# Redesigning a nanobody against a putative Pontibacter endonuclease

The target is a putative endonuclease from Pontibacter: MQPNQHANHFYVYILGDQSQPQLSIGISENLLQQMAGNGSQSGQFKLVYYEHYDLEEVARVREYRIKSAAPEDHFRLVESMNPNWLDLTDTLS

The starting nanobody, numbered sequentially rather than by an antibody scheme: EVQLVESGGGVVQPGGSLRLSCAASGFISNILAMYWYRQAAGIERELIASIHKRGTTKYVDSVKGRFTISRDNSENTMYLQMNSLRAEDTGLYYCTALVRIIEPGSSHPQQYWGQGTLVTVSS

Folding the sequences together gives this model.
């Protein structure tokens, strides 16, 4: 039986690019809609990393762990899964 | 896991054409987008073309009008048709893919790389 993913979507995400002094980390229940509203015209708003979770509490713990790490660890995290810093917005749909 | 194998590289004269192929295998139903990069000697890798699972394509200016990325819907193979080749197109061409990795209760995108195929444009 599939989990009910339509009701429970929690994204931990990172915005920015390699030119930023630090990256922005956040959590969202509708990352696709959020990215559509922001546009991706600026490097500081480019979606470069995300993780999807079914459970809010798991996502919140993960967000906390990422935010607690040093800025250089955020860059390493992005590069571990997205080494070329691709804009991932189109992968949300 | 996804595996990517490039082919079609070779030696060609300026003005000539080559078609590169990238065959994907493994958990290919989760491929979100595929890309061609190139790397000339002594230069950083350059993203040159992309194709998303819904068919949207993008190109860097230096290859627009000369290169065409496409994907065979039935064979999980991406192609790069390269026309009007120039000496500056010489380099190692890599196929990459973004794949959604699904785990219990979570998922995330992960980039995978092929081994590359060499294109030499020389007179």
């Amino acid at each position: 039986m599939q989990p009910n993913q339509h009701a429970n979507h929690f994204y931990v995400y990172i915005l920015g690019d390699q030119s930023q002094p630090q990256l922005s980390i956040g959590i969202s229940e509708n990352l696709l809609q959020q990215m559509a509203g922001n546009g991706s015209q600026s490097g500081q708003f480019k979606l470069v990393y995300y993780e999807h979770y079914d459970l809010e509490e798991v996502a919140r713990v993960r967000e906390y762990r990422i935010k607690s790490a040093a800025p250089e660890d955020h860059f390493r995290l992005v590069e571990s899964m997205n080494p070329n810093w691709l804009d991932l917005t189109d992968t949300l749909s | 896991e996804v595996q990517l194998v490039e082919s079609g590289g070779g030696v060609v004269q300026p003005g000539g054409s080559l078609r590169l192929s990238c065959a994907a295998s493994g958990f290919i139903s989760n491929i979100l987008a595929m890309y061609w990069y190139r790397q000339a000697a002594g230069i950083e890798r350059e993203l040159i073309a992309s194709i998303h699972k819904r068919g949207t394509t993008k190109y860097v200016d230096s290859v627009k009008g000369r290169f065409t990325i496409s994907r065979d819907n039935s064979e999980n193979t991406m192609y790069l048709q390269m026309n009007s080749l120039r000496a500056e197109d010489t380099g190692l061409y890599y196929c990459t893919a973004l794949v959604r990795i699904i785990e219990p209760g979570s998922s995330h995108p992960q980039q995978y790389w092929g081994q590359g195929t060499l294109v030499t444009v020389s007179s």

All structures and binding outcomes here are computed predictions, not measurements.

## N30R and P109N

The binder's N30, in CDR1, has no steady target contact, while its P109, in CDR3, rests against target Y50. Are N30R and P109N likely to hurt the interaction? Yes, the predicted damage is large, and the starting design remains the parent sequence.

The variant has no reliable bound structure. Since only P109 touches the target in the parent, its replacement is the likelier cause.

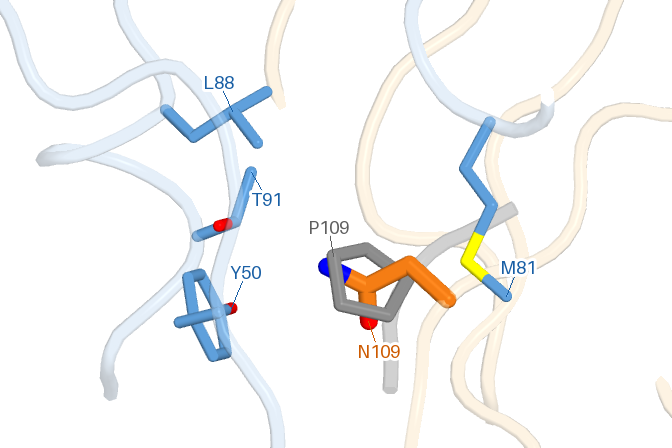
P109N, with the old side chain in gray, the new one in orange, and target Y50, M81, L88 and T91 in blue. Only one of the repeated predictions is pictured each time, with dashes for its possible hydrogen bonds; the text counts only contacts that most of the models share.

## H108Y, Q110H and Q111V

In CDR3, H108 touches target E51 and M81, and Q110 touches M81 and hydrogen-bonds to the target's S80 backbone. The binder's Q111 pairs backbones with target M81, touches P83 and hydrogen-bonds to N84. Does the H108Y, Q110H, Q111V variant gain or lose affinity? It loses a great deal of predicted affinity.

The new residues keep only one partner each: Y108 meets target E51, V111 meets M81 and H110 grazes it. The binder shifts, finding other contacts with target N84 and L86 but losing those with D90 and L88. The missing hydrogen bonds may have helped position it.

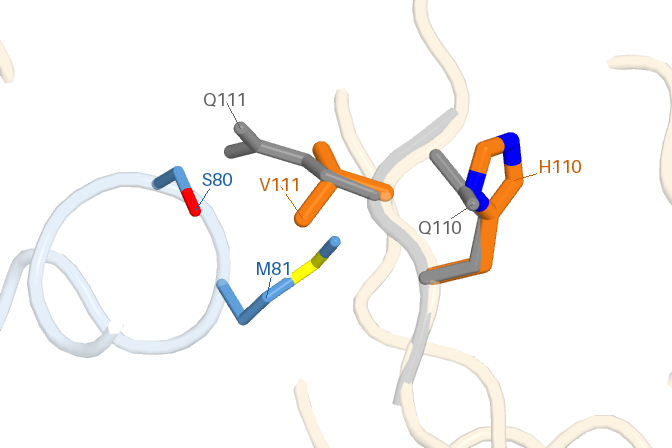
Q111V and Q110H beside target S80 and M81, with the old binder laid onto the new pose.

## L32N and Q111F

L32 in CDR1 leans on target T91, and the binder's Q111 engages target M81, P83 and N84. After L32N and Q111F, does the nanobody bind more or less avidly? Less avidly, the prediction suggests.

N32 still touches target T91, and F111 lies against target M81, N82 and L86. However, the glutamine's hydrogen bonds disappear, binder K58 loses its salt bridge to target D90, and binder H108 leaves target E51. These losses may outweigh the new packing.

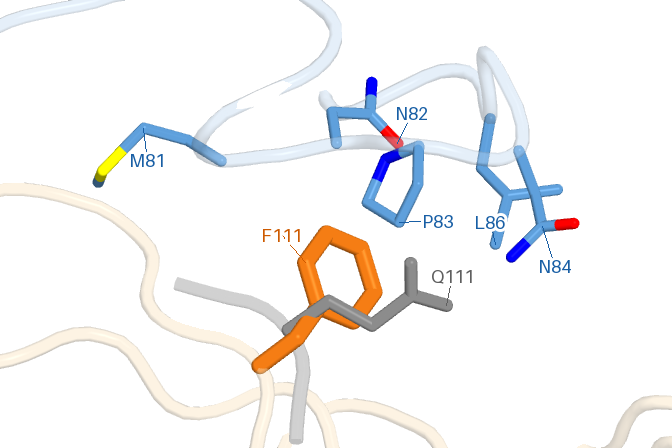
Q111F among target M81, N82, P83, N84 and L86.

## S107A and P109D

S107 in CDR3 shares a backbone hydrogen bond with target H52, and binder P109 sits against target Y50. Is it true that S107A with P109D would impair recognition? It is: predicted recognition is severely impaired.

No dependable pose emerges. Aspartate would bring a negative charge to a largely nonpolar patch, a plausible cost, although the alanine's part cannot be separated out.

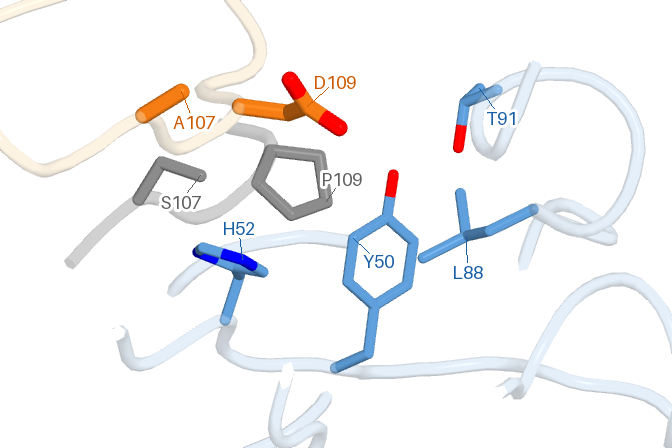
P109D and S107A near target Y50, H52, L88 and T91, with the variant laid onto the earlier pose.

## K53T, R54L and S107L

In CDR2, K53 has no steady partner and R54 hydrogen-bonds to target S93, while CDR3's S107 pairs with the target's H52 backbone. What is the effect of K53T, R54L and S107L on binding? Strongly negative, as modelled.

The binder's placement becomes uncertain. Leucine may crowd the backbone pairing at 107, and removing the arginine may add to the cost.

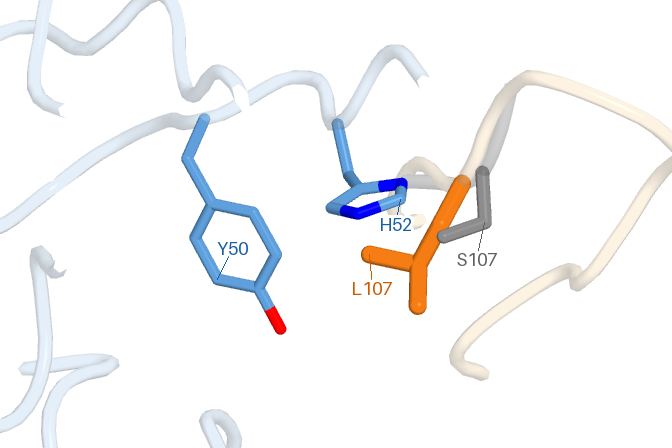
S107L next to target Y50 and H52.

## P109L and Q110L

The binder's P109 contacts target Y50, and its Q110 engages target S80 and M81. Are P109L and Q110L likely to weaken the interaction? Yes, it is expected to be far weaker.

There is no trustworthy complex to inspect. Leucine is nonpolar but lacks both proline's backbone constraint and glutamine's hydrogen-bonding side chain, and either could matter.

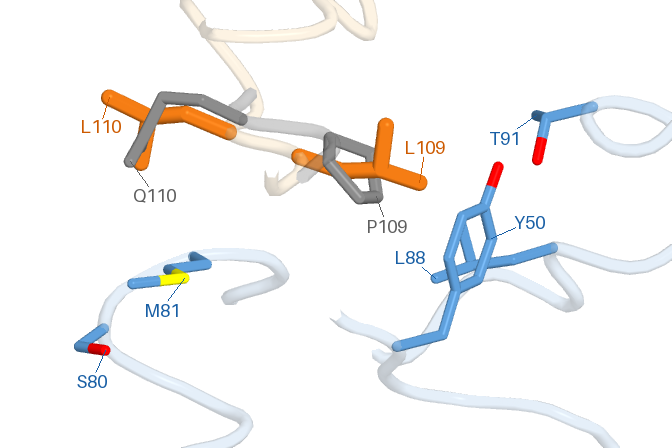
P109L and Q110L with target Y50, S80, M81, L88 and T91.

## G105Q, S107T and H108P

The binder's G105 and S107 make backbone hydrogen bonds with target D54 and H52, respectively, and its H108 touches target E51 and M81. Is affinity gained or lost with G105Q, S107T and H108P? Predicted affinity falls steeply.

The variant finds no convincing pose. All three replacements narrow the backbone's options, which may stop CDR3 from lying along the target's strand.

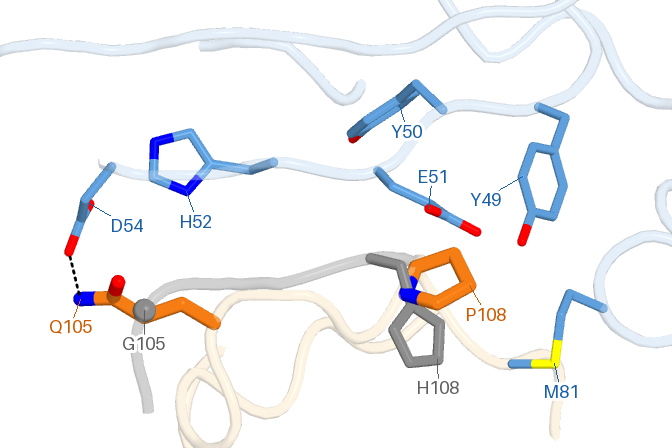
H108P and G105Q alongside target Y49, Y50, E51, H52, D54 and M81.

## Y35M and Q111L

Y35 in CDR1 presses against target L86, near where binder Q111 meets target M81, P83 and N84. Is binding more or less avid after Y35M and Q111L? Much less avid, by prediction.

The bound arrangement is too uncertain to explain why. Aliphatic side chains may be poor substitutes for a flat ring at 35 or an amide at 111.

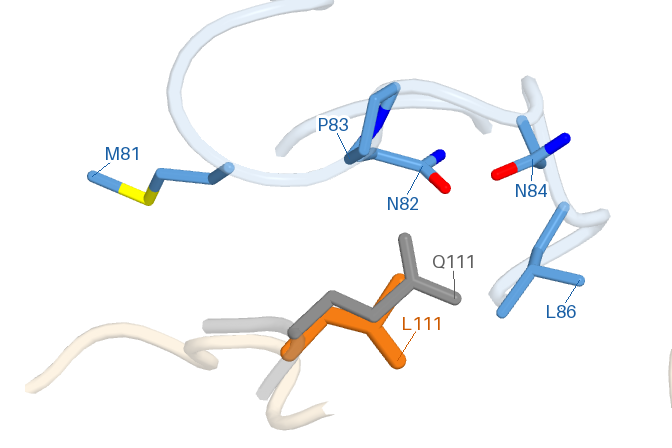
Q111L facing target M81, N82, P83, N84 and L86.

## S107G and Q111F

The binder's S107 holds target H52 through its backbone, and its Q111 contacts target M81, P83 and N84. Would S107G with Q111F impair recognition? No, predicted recognition improves, and this variant becomes the parent sequence.

G107 keeps the backbone bond, and F111 covers target M81, N82 and L86. Binder P109 now also reaches target M81, though binder L98 loses target L88. Q111F fares worse alongside L32N, so context appears to matter: glycine's flexibility may let the loop accommodate the ring.

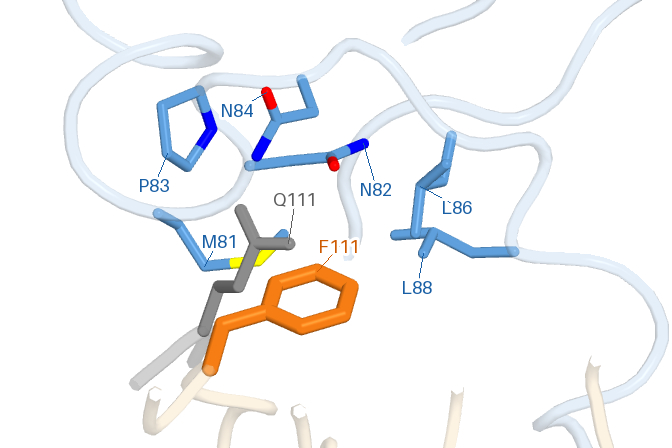
Q111F with target M81, N82, P83, N84, L86 and L88.

## H52F and S106K

The binder's own H52, in CDR2, touches target D90, and its S106 touches target Y53. What do H52F and S106K do to binding? The computed effect is positive, and both replacements join the parent sequence.

F52 spans target D90 and T91, whereas K106 has no lasting contact. Broader packing against this helical stretch is the likelier explanation, but neither replacement is tested alone.

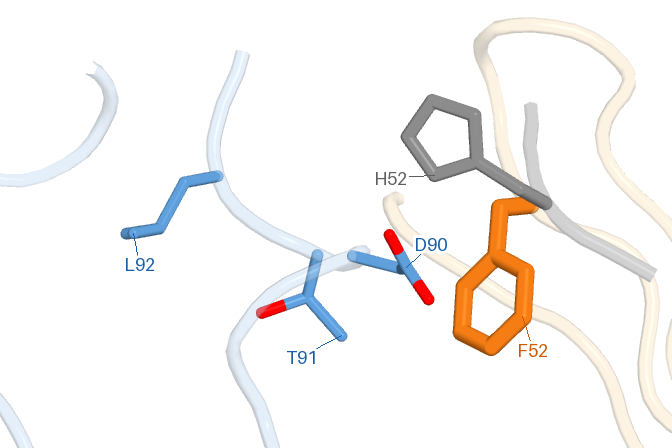
H52F beside target D90, T91 and L92.

## L32N, K106G and H108Y

In this parent, L32 touches target T91, K106 lacks a steady partner, and H108 lies against target Y49 and M81. Are L32N, K106G and H108Y likely to hurt the interaction? No, it is predicted to stay about the same, and the parent sequence is kept.

N32 adds a hydrogen bond to the target's T91 backbone. Binder R100 gains hydrogen bonds to target Y11 and L92, and binder R54 meets target S93. G106 and Y108 only skim the target's strand region, so gains and losses may cancel.

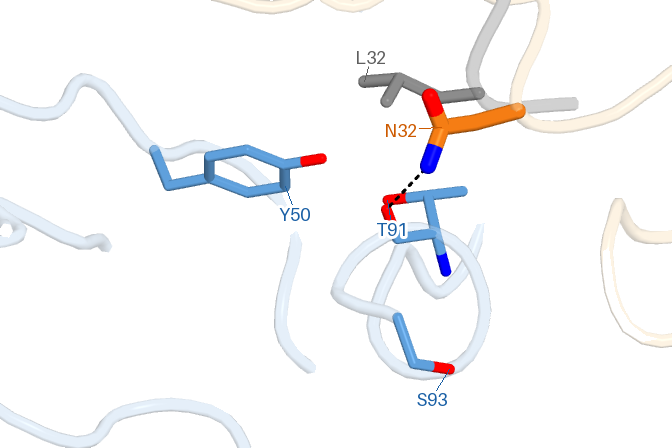
L32N near target Y50, T91 and S93.

## R54K, H108P and P109V

The binder's R54 grazes target L92, its H108 contacts target Y49 and M81, and its P109 contacts target Y50 and M81. Does the R54K, H108P, P109V variant gain or lose affinity? It is predicted to lose heavily.

No credible pose remains. Moving the proline one position earlier probably distorts the loop beside its backbone pairing.

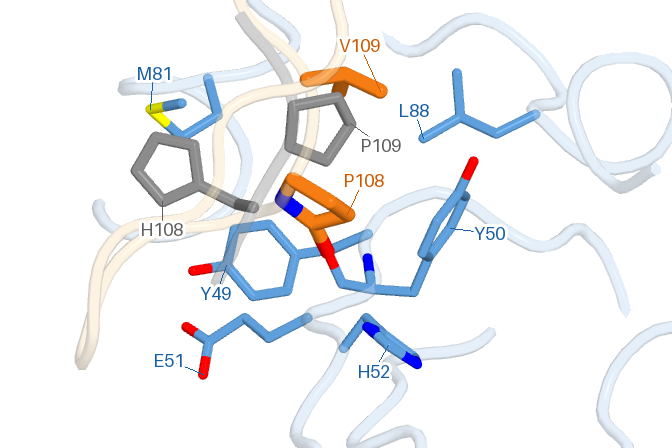
H108P and P109V with target Y49, Y50, E51, H52, M81 and L88.

## R54K, H108F and P109N

Again, binder R54 brushes target L92, while binder H108 and P109 cover target Y49, Y50 and M81. After R54K, H108F and P109N, does the nanobody bind more or less avidly? Less avidly, according to the prediction.

K54 forms a salt bridge with target D90, and N109 keeps the proline's partners, but F108 makes only glancing contact with target Y50 and E51. Asparagine can evidently fit at 109, so the cost may lie in lost rigidity there or looser packing at 108.

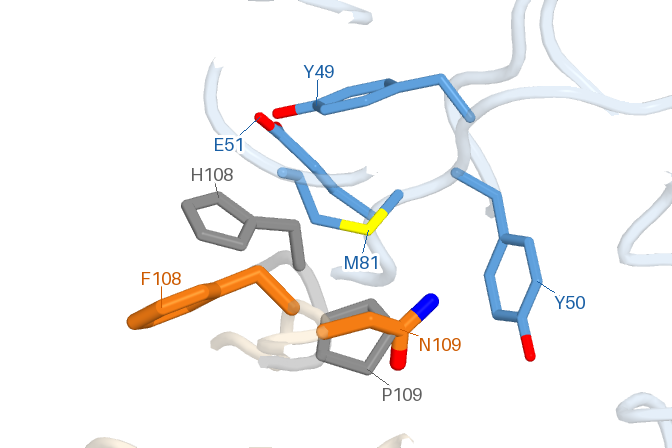
P109N and H108F beside target Y49, Y50, E51 and M81.

## L32N and P109N

The binder's L32 rests on target T91, and its P109 on target Y50 and M81. Is it true that L32N with P109N would impair recognition? Yes, modelled recognition drops sharply.

The complex cannot be placed reliably. Because L32N also appears in a variant that matches this parent, suspicion falls mainly on losing the proline. The contacts do not explain why the previous P109N variant suffers less.

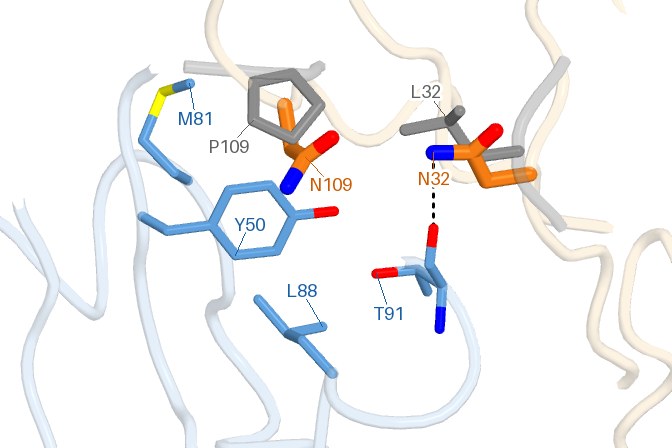
P109N and L32N with target Y50, M81, L88 and T91.

## L32N and F111M

Binder L32 meets target T91, and binder F111 nestles against target M81, N82 and L86. How do L32N and F111M affect binding? Very negatively, in the prediction.

No well-defined pose results. Methionine is hydrophobic, but its flexible chain probably cannot reproduce the broad face of phenylalanine.

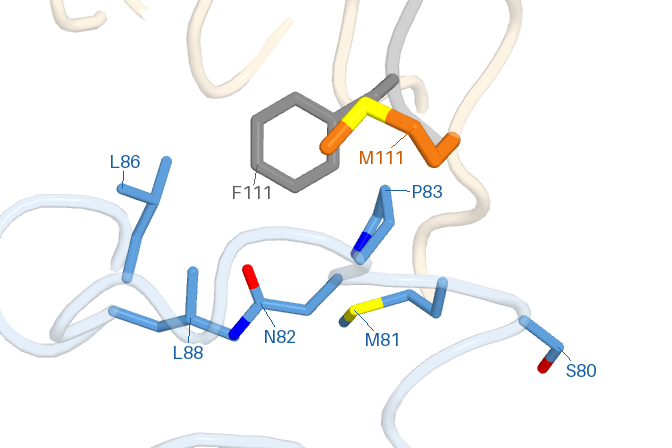
F111M among target S80, M81, N82, P83, L86 and L88.

## L32F and F111L

The parent has leucine against target T91 and phenylalanine against target M81, N82 and L86. Is exchanging them, through L32F and F111L, likely to hurt the interaction? Yes, the expected loss is large.

The binder has no clear placement. Both variants with leucine at 111 fare badly, suggesting that hydrophobicity alone is insufficient there, though a ring at 32 could also be too bulky.

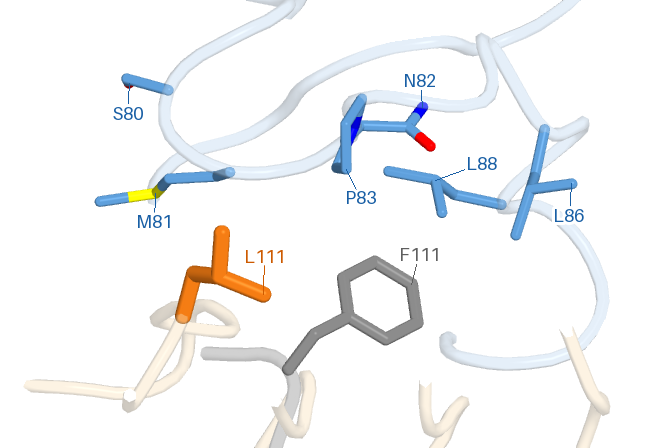
F111L near target S80, M81, N82, P83, L86 and L88.

## L32N, K53I and R100N

The binder's L32 touches target T91, its K53 has no steady contact, and its CDR3 residue R100 hydrogen-bonds to target H52. Does the L32N, K53I, R100N variant gain or lose affinity? It gains predicted affinity and becomes the parent sequence.

N32 both touches target T91 and hydrogen-bonds to its backbone, I53 settles against target S93, and N100 only brushes target H52. A closer fit around the target's C-terminus may outweigh the lost arginine bond, though the credit cannot be divided.

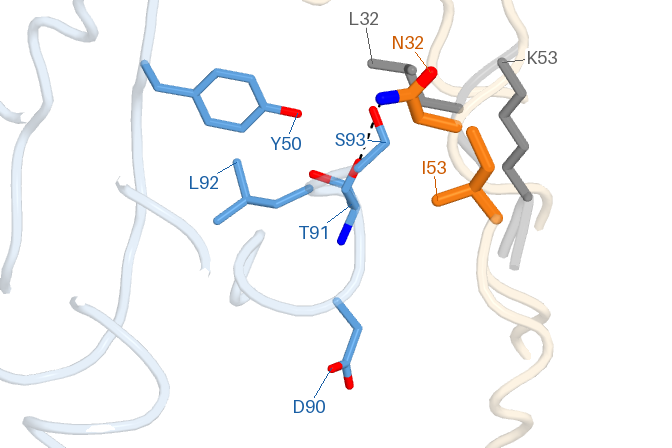
L32N and K53I with target Y50, D90, T91, L92 and S93.

## N32L and K106R

Binder N32 hydrogen-bonds to target T91, and binder K106 now lies against target Y53. Is binding more or less avid after N32L and K106R? Apparently neither: predicted binding is about the same, and the parent sequence stays.

L32 makes only faint contact with target Y50 and T91, while R106 preserves the contact with target Y53. The asparagine's hydrogen bond therefore seems dispensable.

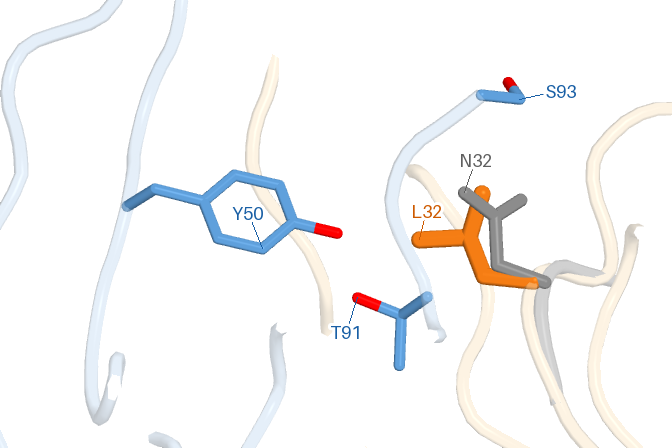
N32L beside target Y50, T91 and S93.

## Y35F and G105Y

The binder's Y35 leans on target L86, and its G105 pairs with the backbone of target D54. Would Y35F with G105Y impair recognition? Yes, predicted recognition is greatly impaired, and neither replacement is kept.

F35 still contacts target L86. Y105 touches target H52 but loses the backbone bond, while binder H108 gains target Y49 and M81. Disrupted pairing at 105 is the likelier cause, although the missing hydroxyl at 35 cannot be excluded.

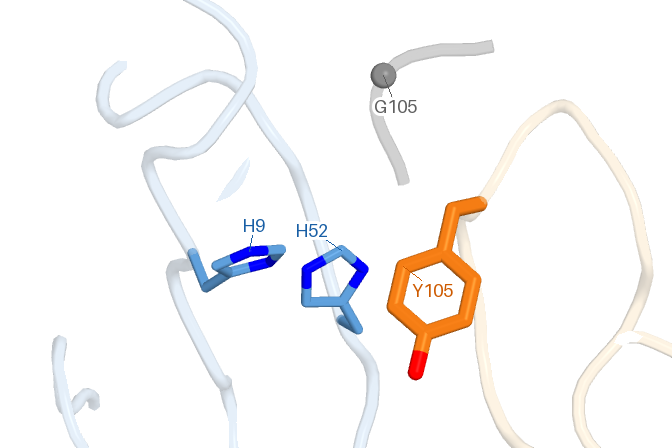
G105Y near target H9 and H52, with the old binder laid onto the new pose.

## What this target wants from a binder

The best design carries L32N, H52F, K53I, R100N, S106K, S107G and Q111F. It is predicted to bind far better than the start, with a confidently modelled interface.

Its sequence is: EVQLVESGGGVVQPGGSLRLSCAASGFISNINAMYWYRQAAGIERELIASIFIRGTTKYVDSVKGRFTISRDNSENTMYLQMNSLRAEDTGLYYCTALVNIIEPGKGHPQFYWGQGTLVTVSS

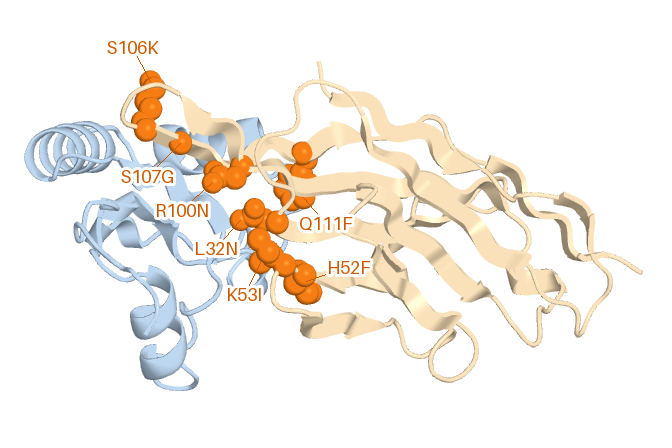
The whole final complex, with the target in pale blue, the binder in pale orange and side chains that differ from the start as orange spheres.

The predictions favor a CDR3 that lies backbone to backbone with the target, with glycines at 105 and 107 bonding to target D54 and H52. They favor proline at 109 against target Y50 and M81 and, alongside G107, phenylalanine at 111 over target M81, N82, L86 and L88. Binder position 106 is more permissive, accepting lysine, arginine or glycine.

Around the target's C-terminus, the favored binder combines packing with polar contacts. Its aromatic Y35 meets target L86, its F52 covers target D90 and T91, and its nonpolar L98 and I53 reach target T91 and S93, respectively. Its positively charged R54 and K58 form salt bridges with target D90, and either asparagine or leucine serves at 32.

Since every variant combines replacements, the warnings are inferences. The predictions argue against larger side chains at binder positions 105 and 107, proline at 108, any of the tested substitutes for P109, and valine, leucine or methionine at 111.